Editing a nanobody against a DUF4288 protein

The surface this nanobody covers is made mostly of beta strands, with part of a helix and short stretches of loop beside them. It mixes aromatic and aliphatic side chains with charges of both signs. It belongs to the target, a DUF4288 domain-containing protein from a Nitrosopumilaceae archaeon.

Target sequence: MKYAVGLLIELRHSTPSKDENLWEYRVVLVEAICEEEAREKAEILGKDYETTYEALKGDFVTWKFIQVDSVSEIEDEGLKDGSELFSRFMSDSTVKSLLTPFDD

Starting nanobody (VHH, 116 residues): QVQLVESGGGLVQPGGRLRLSCAASGFTGRIDAGQWYRQSPGTERELVAAILVPDDKADYGDSVKGRFTISRDNAKTTVYLEMNSLKPEDTATYYCSAISAGKQYWGRGTQVTVSS

Modelled complex:
């Protein structure tokens, strides 16, 4: 079975930054026999995405895996326009933050 | 089979310009960062420019800031380094590097020589 898994990742700078911290919600495909296996594979993928690399002026950038946020089964049959690949519910407060980009 | 292939190096006079290209292929995931390093014989490899997702934010070493511009194409498969106002001290082998899925990849390098 195919699963869409949502990974929550933070981008960190090693030195005090002029830029705000960034977060990434990354959705990836995982093949597994069940949700539990899909979640286990997603944890491994998330840890494998962790990296630290050199940035300029003595800074280093770290992509830090925080958690598997979601696991959703993708129906294999008839992938076409309108096929659901990923879905998540959000609280009202979360959505309001997304709709007001200047408040951050 | 992941590959990074640099091109666009060569011989140029002081004050000249060059455009380096780094073609990426065989990546199964997004390229999270593109980088240009350079190295002269007998020195350590030096990071000179970097471009980072999501906004393709660019940063530069002090010695090249204002003269070099890093960018990448819309397909995010090619990273560029525009080099203007070239100086003899810019003479080096230039290496492309990419970060993807927690790993750093390197190209073979392209020679840039700035000489009258």
């Amino acid at each position: 079975m195919k699963y869409a898994v949502g990974l929550l990742i933070e981008l960190r700078h090693s030195t005090p930054s002029k830029d705000e911290n960034l977060w990434e919600y990354r959705v990836v495909l995982v093949e597994a026999i069940c949700e539990e296996e899909a979640r286990e594979k997603a944890e491994i993928l998330g840890k494998d995405y962790e990296t630290t690399y050199e940035a300029l002026k003595g800074d280093f950038v770290t992509w830090k895996f925080i958690q598997v946020d979601s696991v959703s089964e993708i129906e294999d049959e008839g992938l076409k326009d309108g096929s659901e690949l990923f879905s998540r519910f959000m609280s009202d407060s979360t959505v309001k933050s997304l709709l007001t980009p200047f408040d951050d | 089979q992941v590959q990074l292939v640099e091109s666009g190096g060569g011989l140029v006079q002081p004050g000249g310009r060059l455009r380096l290209s780094c073609a990426a292929s065989g990546f199964t995931g997004r390229i999270d960062a593109g980088q240009w390093y350079r190295q002269s014989p007998g020195t350590e490899r030096e990071l000179v420019a970097a471009i980072l997702v999501p906004d393709d934010k660019a940063d530069y070493g002090d010695s090249v800031k204002g003269r070099f511009t890093i960018s990448r194409d819309n397909a995010k498969t090619t990273v560029y380094l525009e080099m203007n106002s070239l100086k003899p001290e810019d003479t080096a082998t230039y290496y492309c590097s990419a970060i993807s899925a927690g790993k750093q990849y390197w190209g073979r390098g392209t020679q840039v020589t700035v000489s009258s």

Nothing here is measured in a lab: the structures are predicted, and each outcome comes from a computed score for the interface. Residues are numbered sequentially along each chain, without an antibody numbering scheme. Every edit is to the binder, and each mutant is made from and compared with the baseline, the best design so far.

The first mutant is D32->P, in CDR1. In the starting design this aspartate forms a salt bridge with target R26 and rests against target W63. The mutant is predicted to bind more weakly, and the baseline stays. No reliable bound arrangement emerges, so the proline has no contacts to inspect. It cannot pair with arginine and it restricts the loop backbone, either of which could explain the loss.

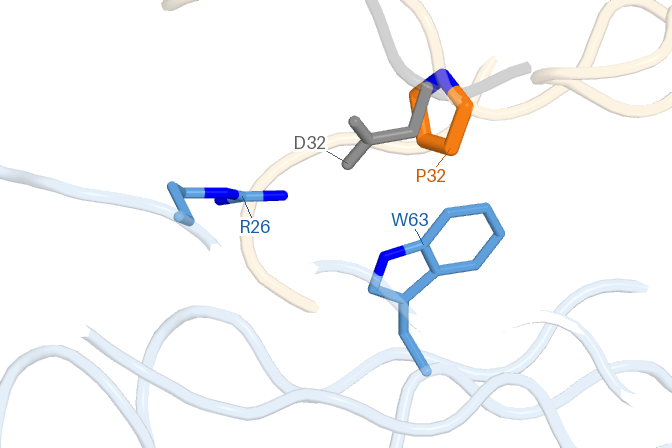
The D32->P edit beside target R26 and W63, with the old side chain in gray, the new one in orange and target residues in blue. Here and below, any dashes link polar atoms that lie close in one sampled model; the description keeps to bonds found in a majority of the models.

G102->D places an acid in CDR3, where the glycine only grazes target D48, Y49, E50 and T51. This is a predicted loss, and the edit is dropped. The mutant cannot be placed on the target with confidence. A side chain here may crowd the target, and the nearby target acids D48 and E50 could add repulsion.

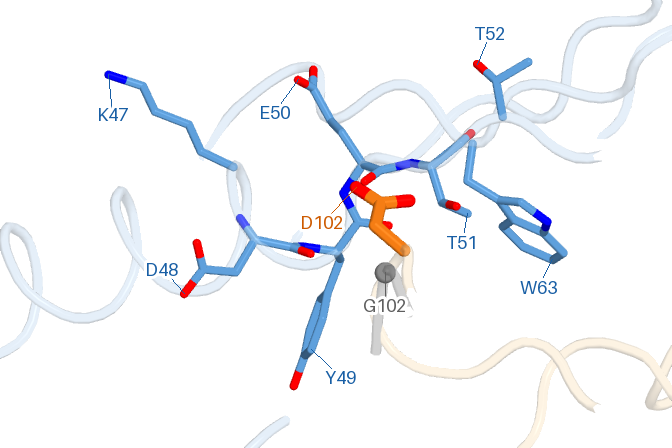
G102->D laid onto the earlier design's pose, with target K47, D48, Y49, E50, T51, T52 and W63.

A33->V/A101->W enlarges two alanines. Binder A33, in CDR1, lies against target Y53, and binder A101, in CDR3, against target Y49. The mutant is predicted to bind far more tightly, and it becomes the baseline with both edits carried forward. The valine keeps target Y53 and also reaches W63. The tryptophan spreads across target L7, R26, V28, L45, D48 and Y49 and makes a hydrogen bond to the backbone of L45. Its indole appears to fill a hollow between the strands and the helix that a methyl group leaves open. The contacts suggest a large role for the tryptophan, but this mutant cannot divide the credit between the two edits.

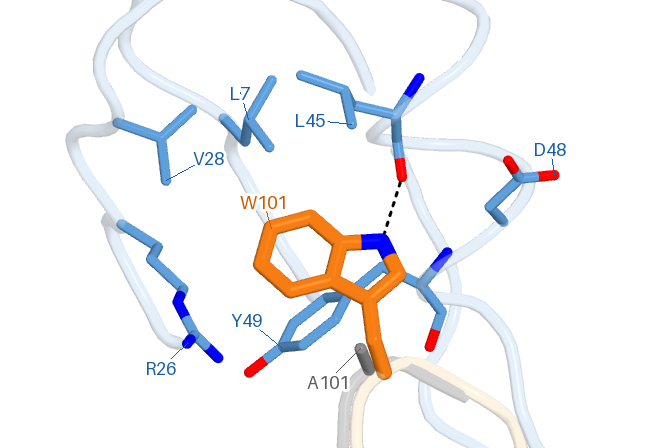
A101->W among target L7, R26, V28, L45, D48 and Y49.

Next is P54->N/G102->T. The proline, in CDR2, brushes target E24, while the glycine still skims the target from D48 to T51. The result is a large predicted loss, and neither edit is kept. The modelled complex is too uncertain to show new contacts. Threonine branches close to the backbone and may not fit where glycine does, though the asparagine could also contribute.

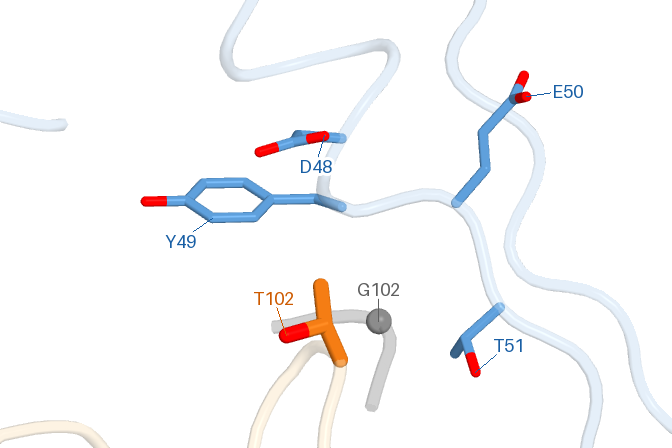
G102->T next to target D48, Y49, E50 and T51.

D59->A trims a CDR2 aspartate that leans on target L56. The edit is expected to reduce affinity sharply, so the baseline stands. Alanine still touches L56, but contacts shift elsewhere. Binder D32 gains a hydrogen bond to target Y49, and binder V53 meets target W63. Meanwhile binder V33 leaves target W63, binder L52 leaves target L11, and the framework residue Y37 on the binder loses its hydrogen bond to target E54. The aspartate may help set how the whole nanobody sits. It pairs with target K57 in the starting design, so a looser attraction could persist even though the baseline lacks that salt bridge.

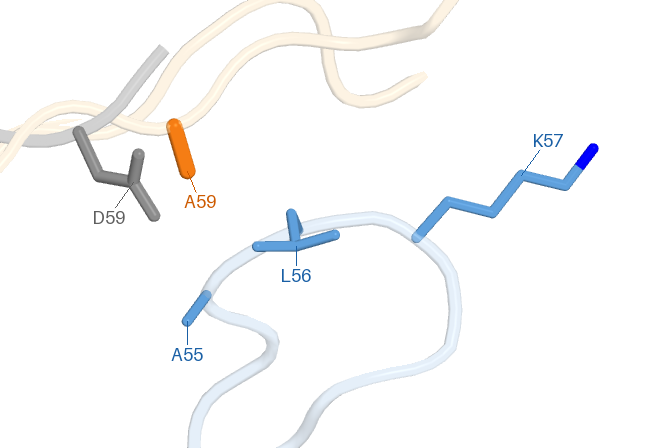
D59->A with target A55, L56 and K57.

Q35->E/I99->S changes two residues that face the same target strand. Binder Q35, in CDR1, hydrogen bonds to the backbone of target E54, and binder I99, in CDR3, sits against target Y53. This mutant is far inferior by the score and is set aside. It yields no trustworthy complex. Glutamate lacks the amide's hydrogen bond donor and brings a negative charge toward target E54, while serine offers little nonpolar surface to a tyrosine ring. Either change could be responsible.

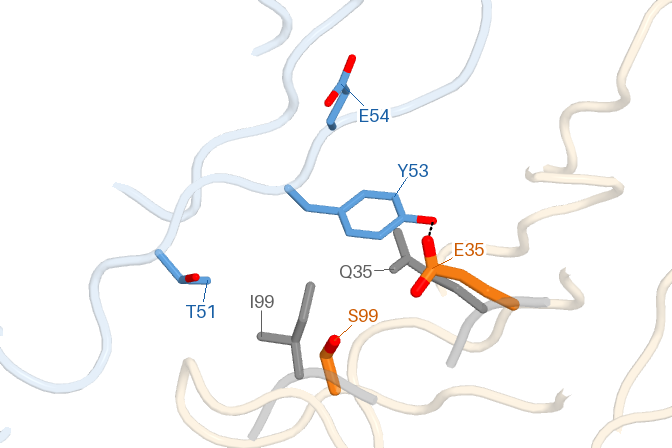
Q35->E and I99->S with target T51, Y53 and E54.

W101->Y exchanges one aromatic residue for another. The tryptophan contacts target L7, R26, V28, L45, D48 and Y49 and bonds to the L45 backbone. The mutant is predicted to bind much worse, and tryptophan stays. With tyrosine, the binder's position is uncertain. The likely reason is that a single ring covers less of the hollow, and its hydroxyl cannot donate a hydrogen bond from where the indole nitrogen does. As a lone edit, this shows that the baseline's predicted binding depends heavily on the tryptophan.

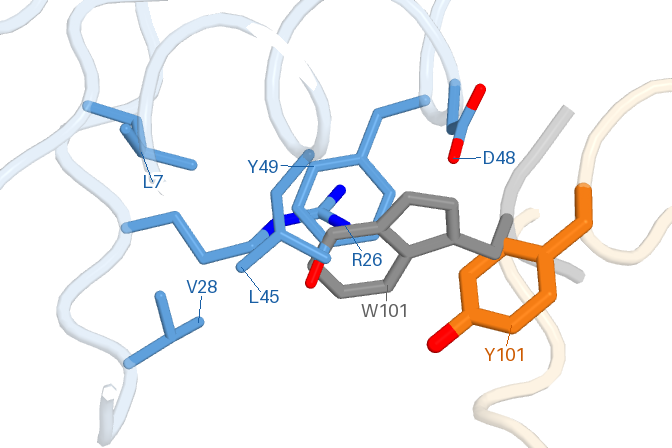
W101->Y among target L7, R26, V28, L45, D48 and Y49.

D32->G/D59->P replaces two binder aspartates. The first pairs with target R26 and touches W63, and the second touches target L56. Together the edits are expected to reduce affinity greatly, and both are discarded. No dependable structure of the complex results. Two negative charges go at once, while CDR1 probably loosens and the CDR2 backbone is constrained, so the cause cannot be narrowed to one site.

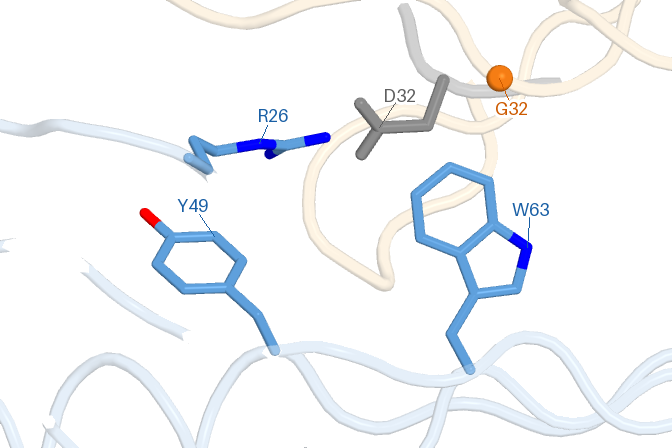
D32->G with target R26, Y49 and W63.

K57->H/D59->N lies wholly in CDR2. The binder's K57 has no consistent partner on the target in this baseline, and its D59 rests on target L56. The mutant is predicted to bind more weakly and is not kept. Histidine finds no lasting contact either. Asparagine touches target A55 and L56 and hydrogen bonds to the A55 backbone. Elsewhere, binder L52 trades target L11 for A55, binder L47 loses target A55, and binder V33 loses target W63. The new hydrogen bond is evidently not enough. As with alanine, removing the charge at binder position 59 may disturb the seating, though the histidine's share is unknown.

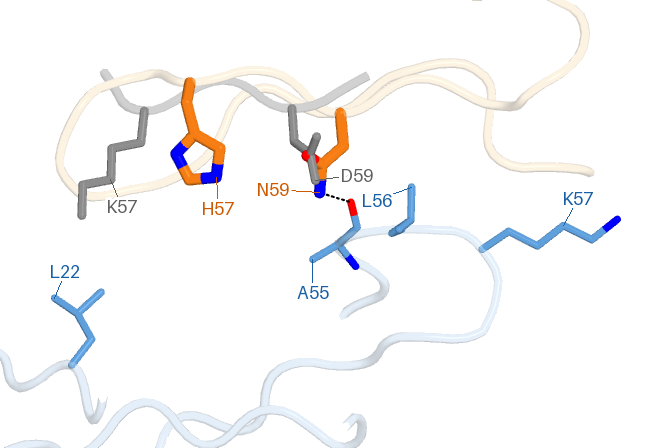
K57->H and D59->N with target L22, A55, L56 and K57.

G102->A adds just a methyl group where the glycine passes lightly over target D48, Y49, E50 and T51. It is a large predicted loss, and the baseline is unchanged. The binder no longer settles convincingly on the target. Alanine is small and uncharged, so repulsion cannot be the general explanation at this position. More likely there is no room for a side chain, or the loop needs backbone angles that only glycine adopts easily.

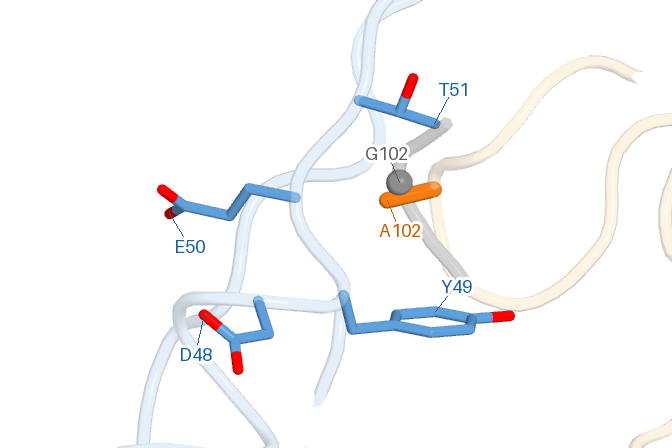
G102->A beside target D48, Y49, E50 and T51.

D59->F/G102->V puts hydrophobic residues in place of the aspartate on target L56 and the glycine that skirts target D48 to T51. The mutant is predicted to bind far more weakly and is dropped. Its placement is too doubtful to say whether phenylalanine reaches the leucine. Single edits at each position have already brought losses, so both changes may contribute.

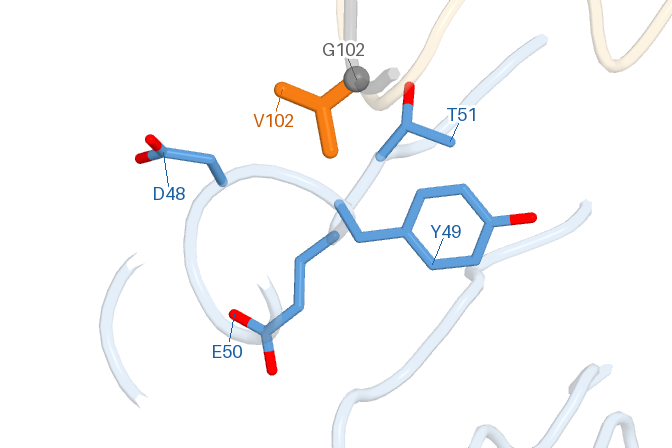
G102->V laid onto the earlier design's pose, with target D48, Y49, E50 and T51.

Q35->N shortens by one carbon the side chain that hydrogen bonds to the backbone of target E54. By the score the mutant is far inferior, and glutamine is retained. Asparagine makes no stable contact with the target, and binder Y37 also loses its hydrogen bond to target E54. Reach seems to be the issue: the same amide on a shorter arm falls short of the strand, and the neighbouring bond goes with it.

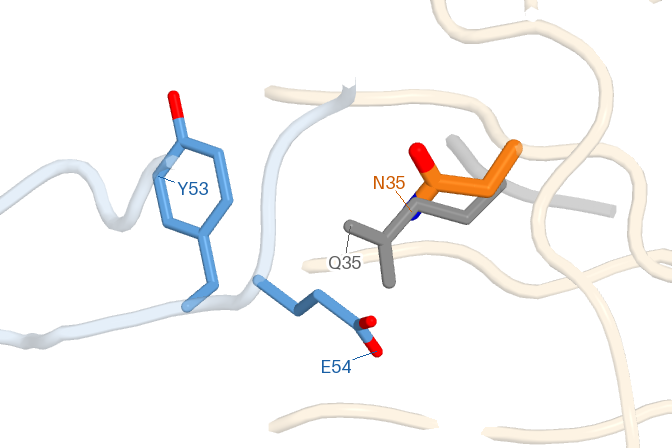
Q35->N with target Y53 and E54.

P54->G replaces the CDR2 proline, which has only a glancing contact with target E24. The edit is expected to enhance affinity, and this mutant becomes the baseline. The glycine has no regular contact with the target, so its own contacts do not explain the gain. A more flexible CDR2 may let the rest of the binder settle better. In the new baseline, binder G102 makes a backbone hydrogen bond to target T51.

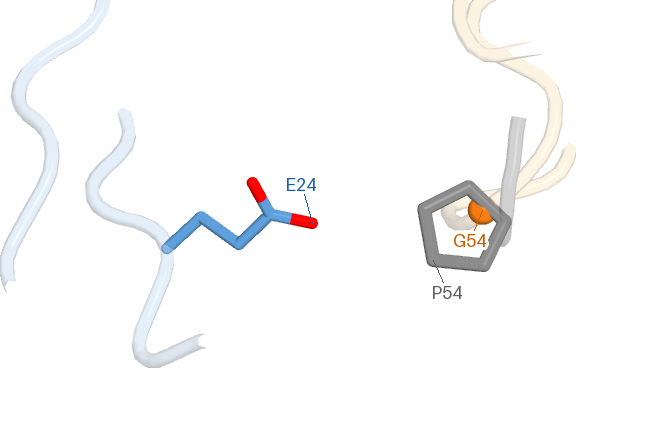
P54->G near target E24.

G102->Y puts a large ring on the glycine whose backbone now bonds to target T51. The mutant is predicted to bind much worse, and the edit is not carried forward. There is no credible bound structure to examine. If a methyl group is already too much here, a tyrosine probably forces CDR3 away from the target.

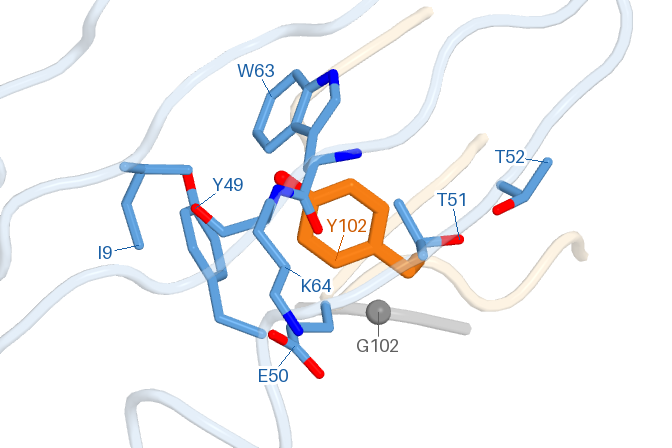
G102->Y laid onto the earlier design's pose, with target I9, Y49, E50, T51, T52, W63 and K64.

D32->N/W101->Y/G102->T spans CDR1 and CDR3. The aspartate pairs with target R26 and lies against Y49 and W63. The tryptophan occupies the hollow lined by target L7, R26, V28, L45, D48 and Y49, and the glycine bonds to target T51. The combination is a large predicted loss, leaving the baseline as it is. No clear binding arrangement is found. The tyrosine alone was costly in an earlier baseline, so this mutant says little about whether asparagine could serve at binder position 32.

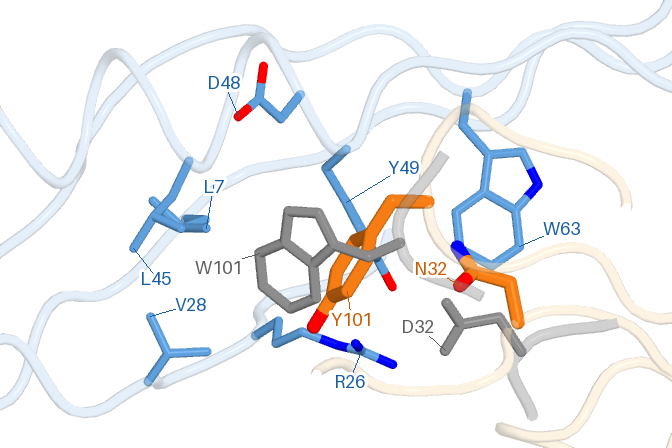
W101->Y and D32->N laid onto the earlier design's pose, with target L7, R26, V28, L45, D48, Y49 and W63.

R30->W/L52->I/S100->L makes one edit in each CDR. Binder R30 sits near target R26, another positive charge. Binder L52 touches target L11 and W63, and binder S100 has no persistent target contact. The mutant is predicted to bind better and becomes the baseline, with all three edits kept. The new tryptophan only brushes target R26, the isoleucine keeps target W63 but not L11, and the leucine finds no steady partner. With so little new packing, relief of the repulsion between the arginines is a plausible reason. The other two edits might help shape the loops, and none of the three is tested alone.

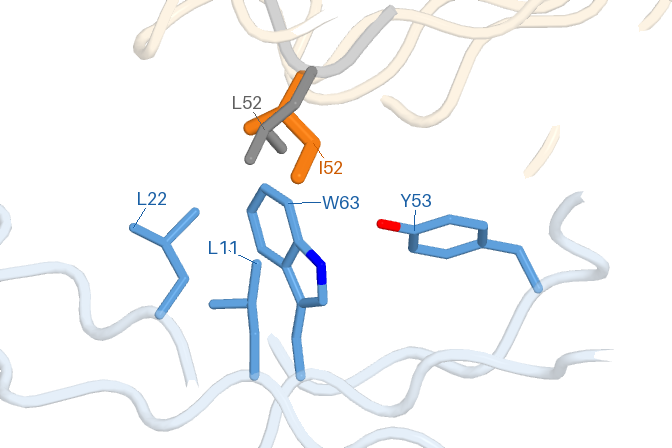
L52->I with target L11, L22, Y53 and W63.

G102->T now appears as a single edit, at the glycine that hydrogen bonds through its backbone to target T51. It is expected to reduce affinity severely, and glycine stays. The complex again cannot be modelled with confidence. Threonine, previously seen only alongside other edits, is enough by itself to cause a loss, which fits the idea that this loop needs glycine's size or backbone freedom.

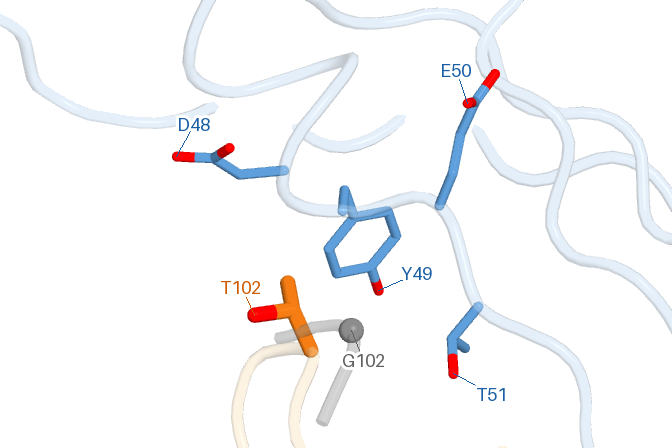
G102->T with target D48, Y49, E50 and T51.

D59->R reverses the charge of the CDR2 residue lying against target L56. The mutant is predicted to bind far more weakly and is not adopted. Arginine touches both target A55 and L56. Binder D32 gains a hydrogen bond to target Y49 and binder I52 reaches target Y53, while binder L47 loses target A55. The added contacts do not account for the outcome. A positive charge near target K57 may be unfavourable, and a preference for an acid here would fit the losses in every mutant that replaces this aspartate.

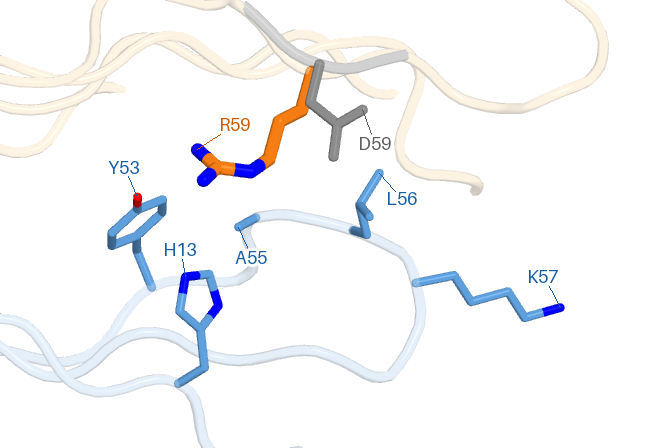
D59->R with target H13, Y53, A55, L56 and K57.

The best design overall carries R30->W/A33->V/L52->I/P54->G/S100->L/A101->W. It is predicted to bind far more tightly than the starting nanobody, and its interface is modelled with confidence.

Final sequence: QVQLVESGGGLVQPGGRLRLSCAASGFTGWIDVGQWYRQSPGTERELVAAIIVGDDKADYGDSVKGRFTISRDNAKTTVYLEMNSLKPEDTATYYCSAILWGKQYWGRGTQVTVSS

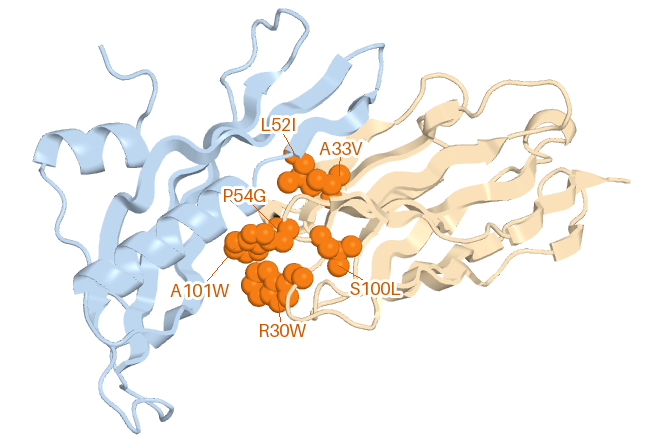
The whole final complex, with the target in pale blue, the binder in pale orange and the side chains that differ from the start as orange spheres.

Against this target, the predictions favor a CDR3 with tryptophan at 101 and glycine at 102. The tryptophan lies between target L7, R26 and V28 on the strands and L45, D48 and Y49 on the helix, and bonds to the L45 backbone. The glycine brings the binder's backbone up to target T51. Next to this pair, branched hydrophobic residues cover the target's aromatic rings: binder V33 on target Y53 and W63, binder I52 on target W63, and binder I99 on target Y53 and the adjacent T51. From the binder's framework, L47 covers target E54 to L56.

The favored polar residues on the binder are aspartate at 32 to pair with target R26, glutamine at 35 to reach the backbone of target E54, and aspartate at 59 beside target L56. Binder Y37 also hydrogen bonds to target E54, though no mutant edits it. Glycine is preferred to proline at binder position 54, and an uncharged residue at 30 may suit the neighbourhood of target R26. The predictions argue against any side chain at binder position 102, tyrosine at 101, a shorter amide at 35, proline at 32, and removing or reversing the charge at 59, even when the replacement appears to add contacts.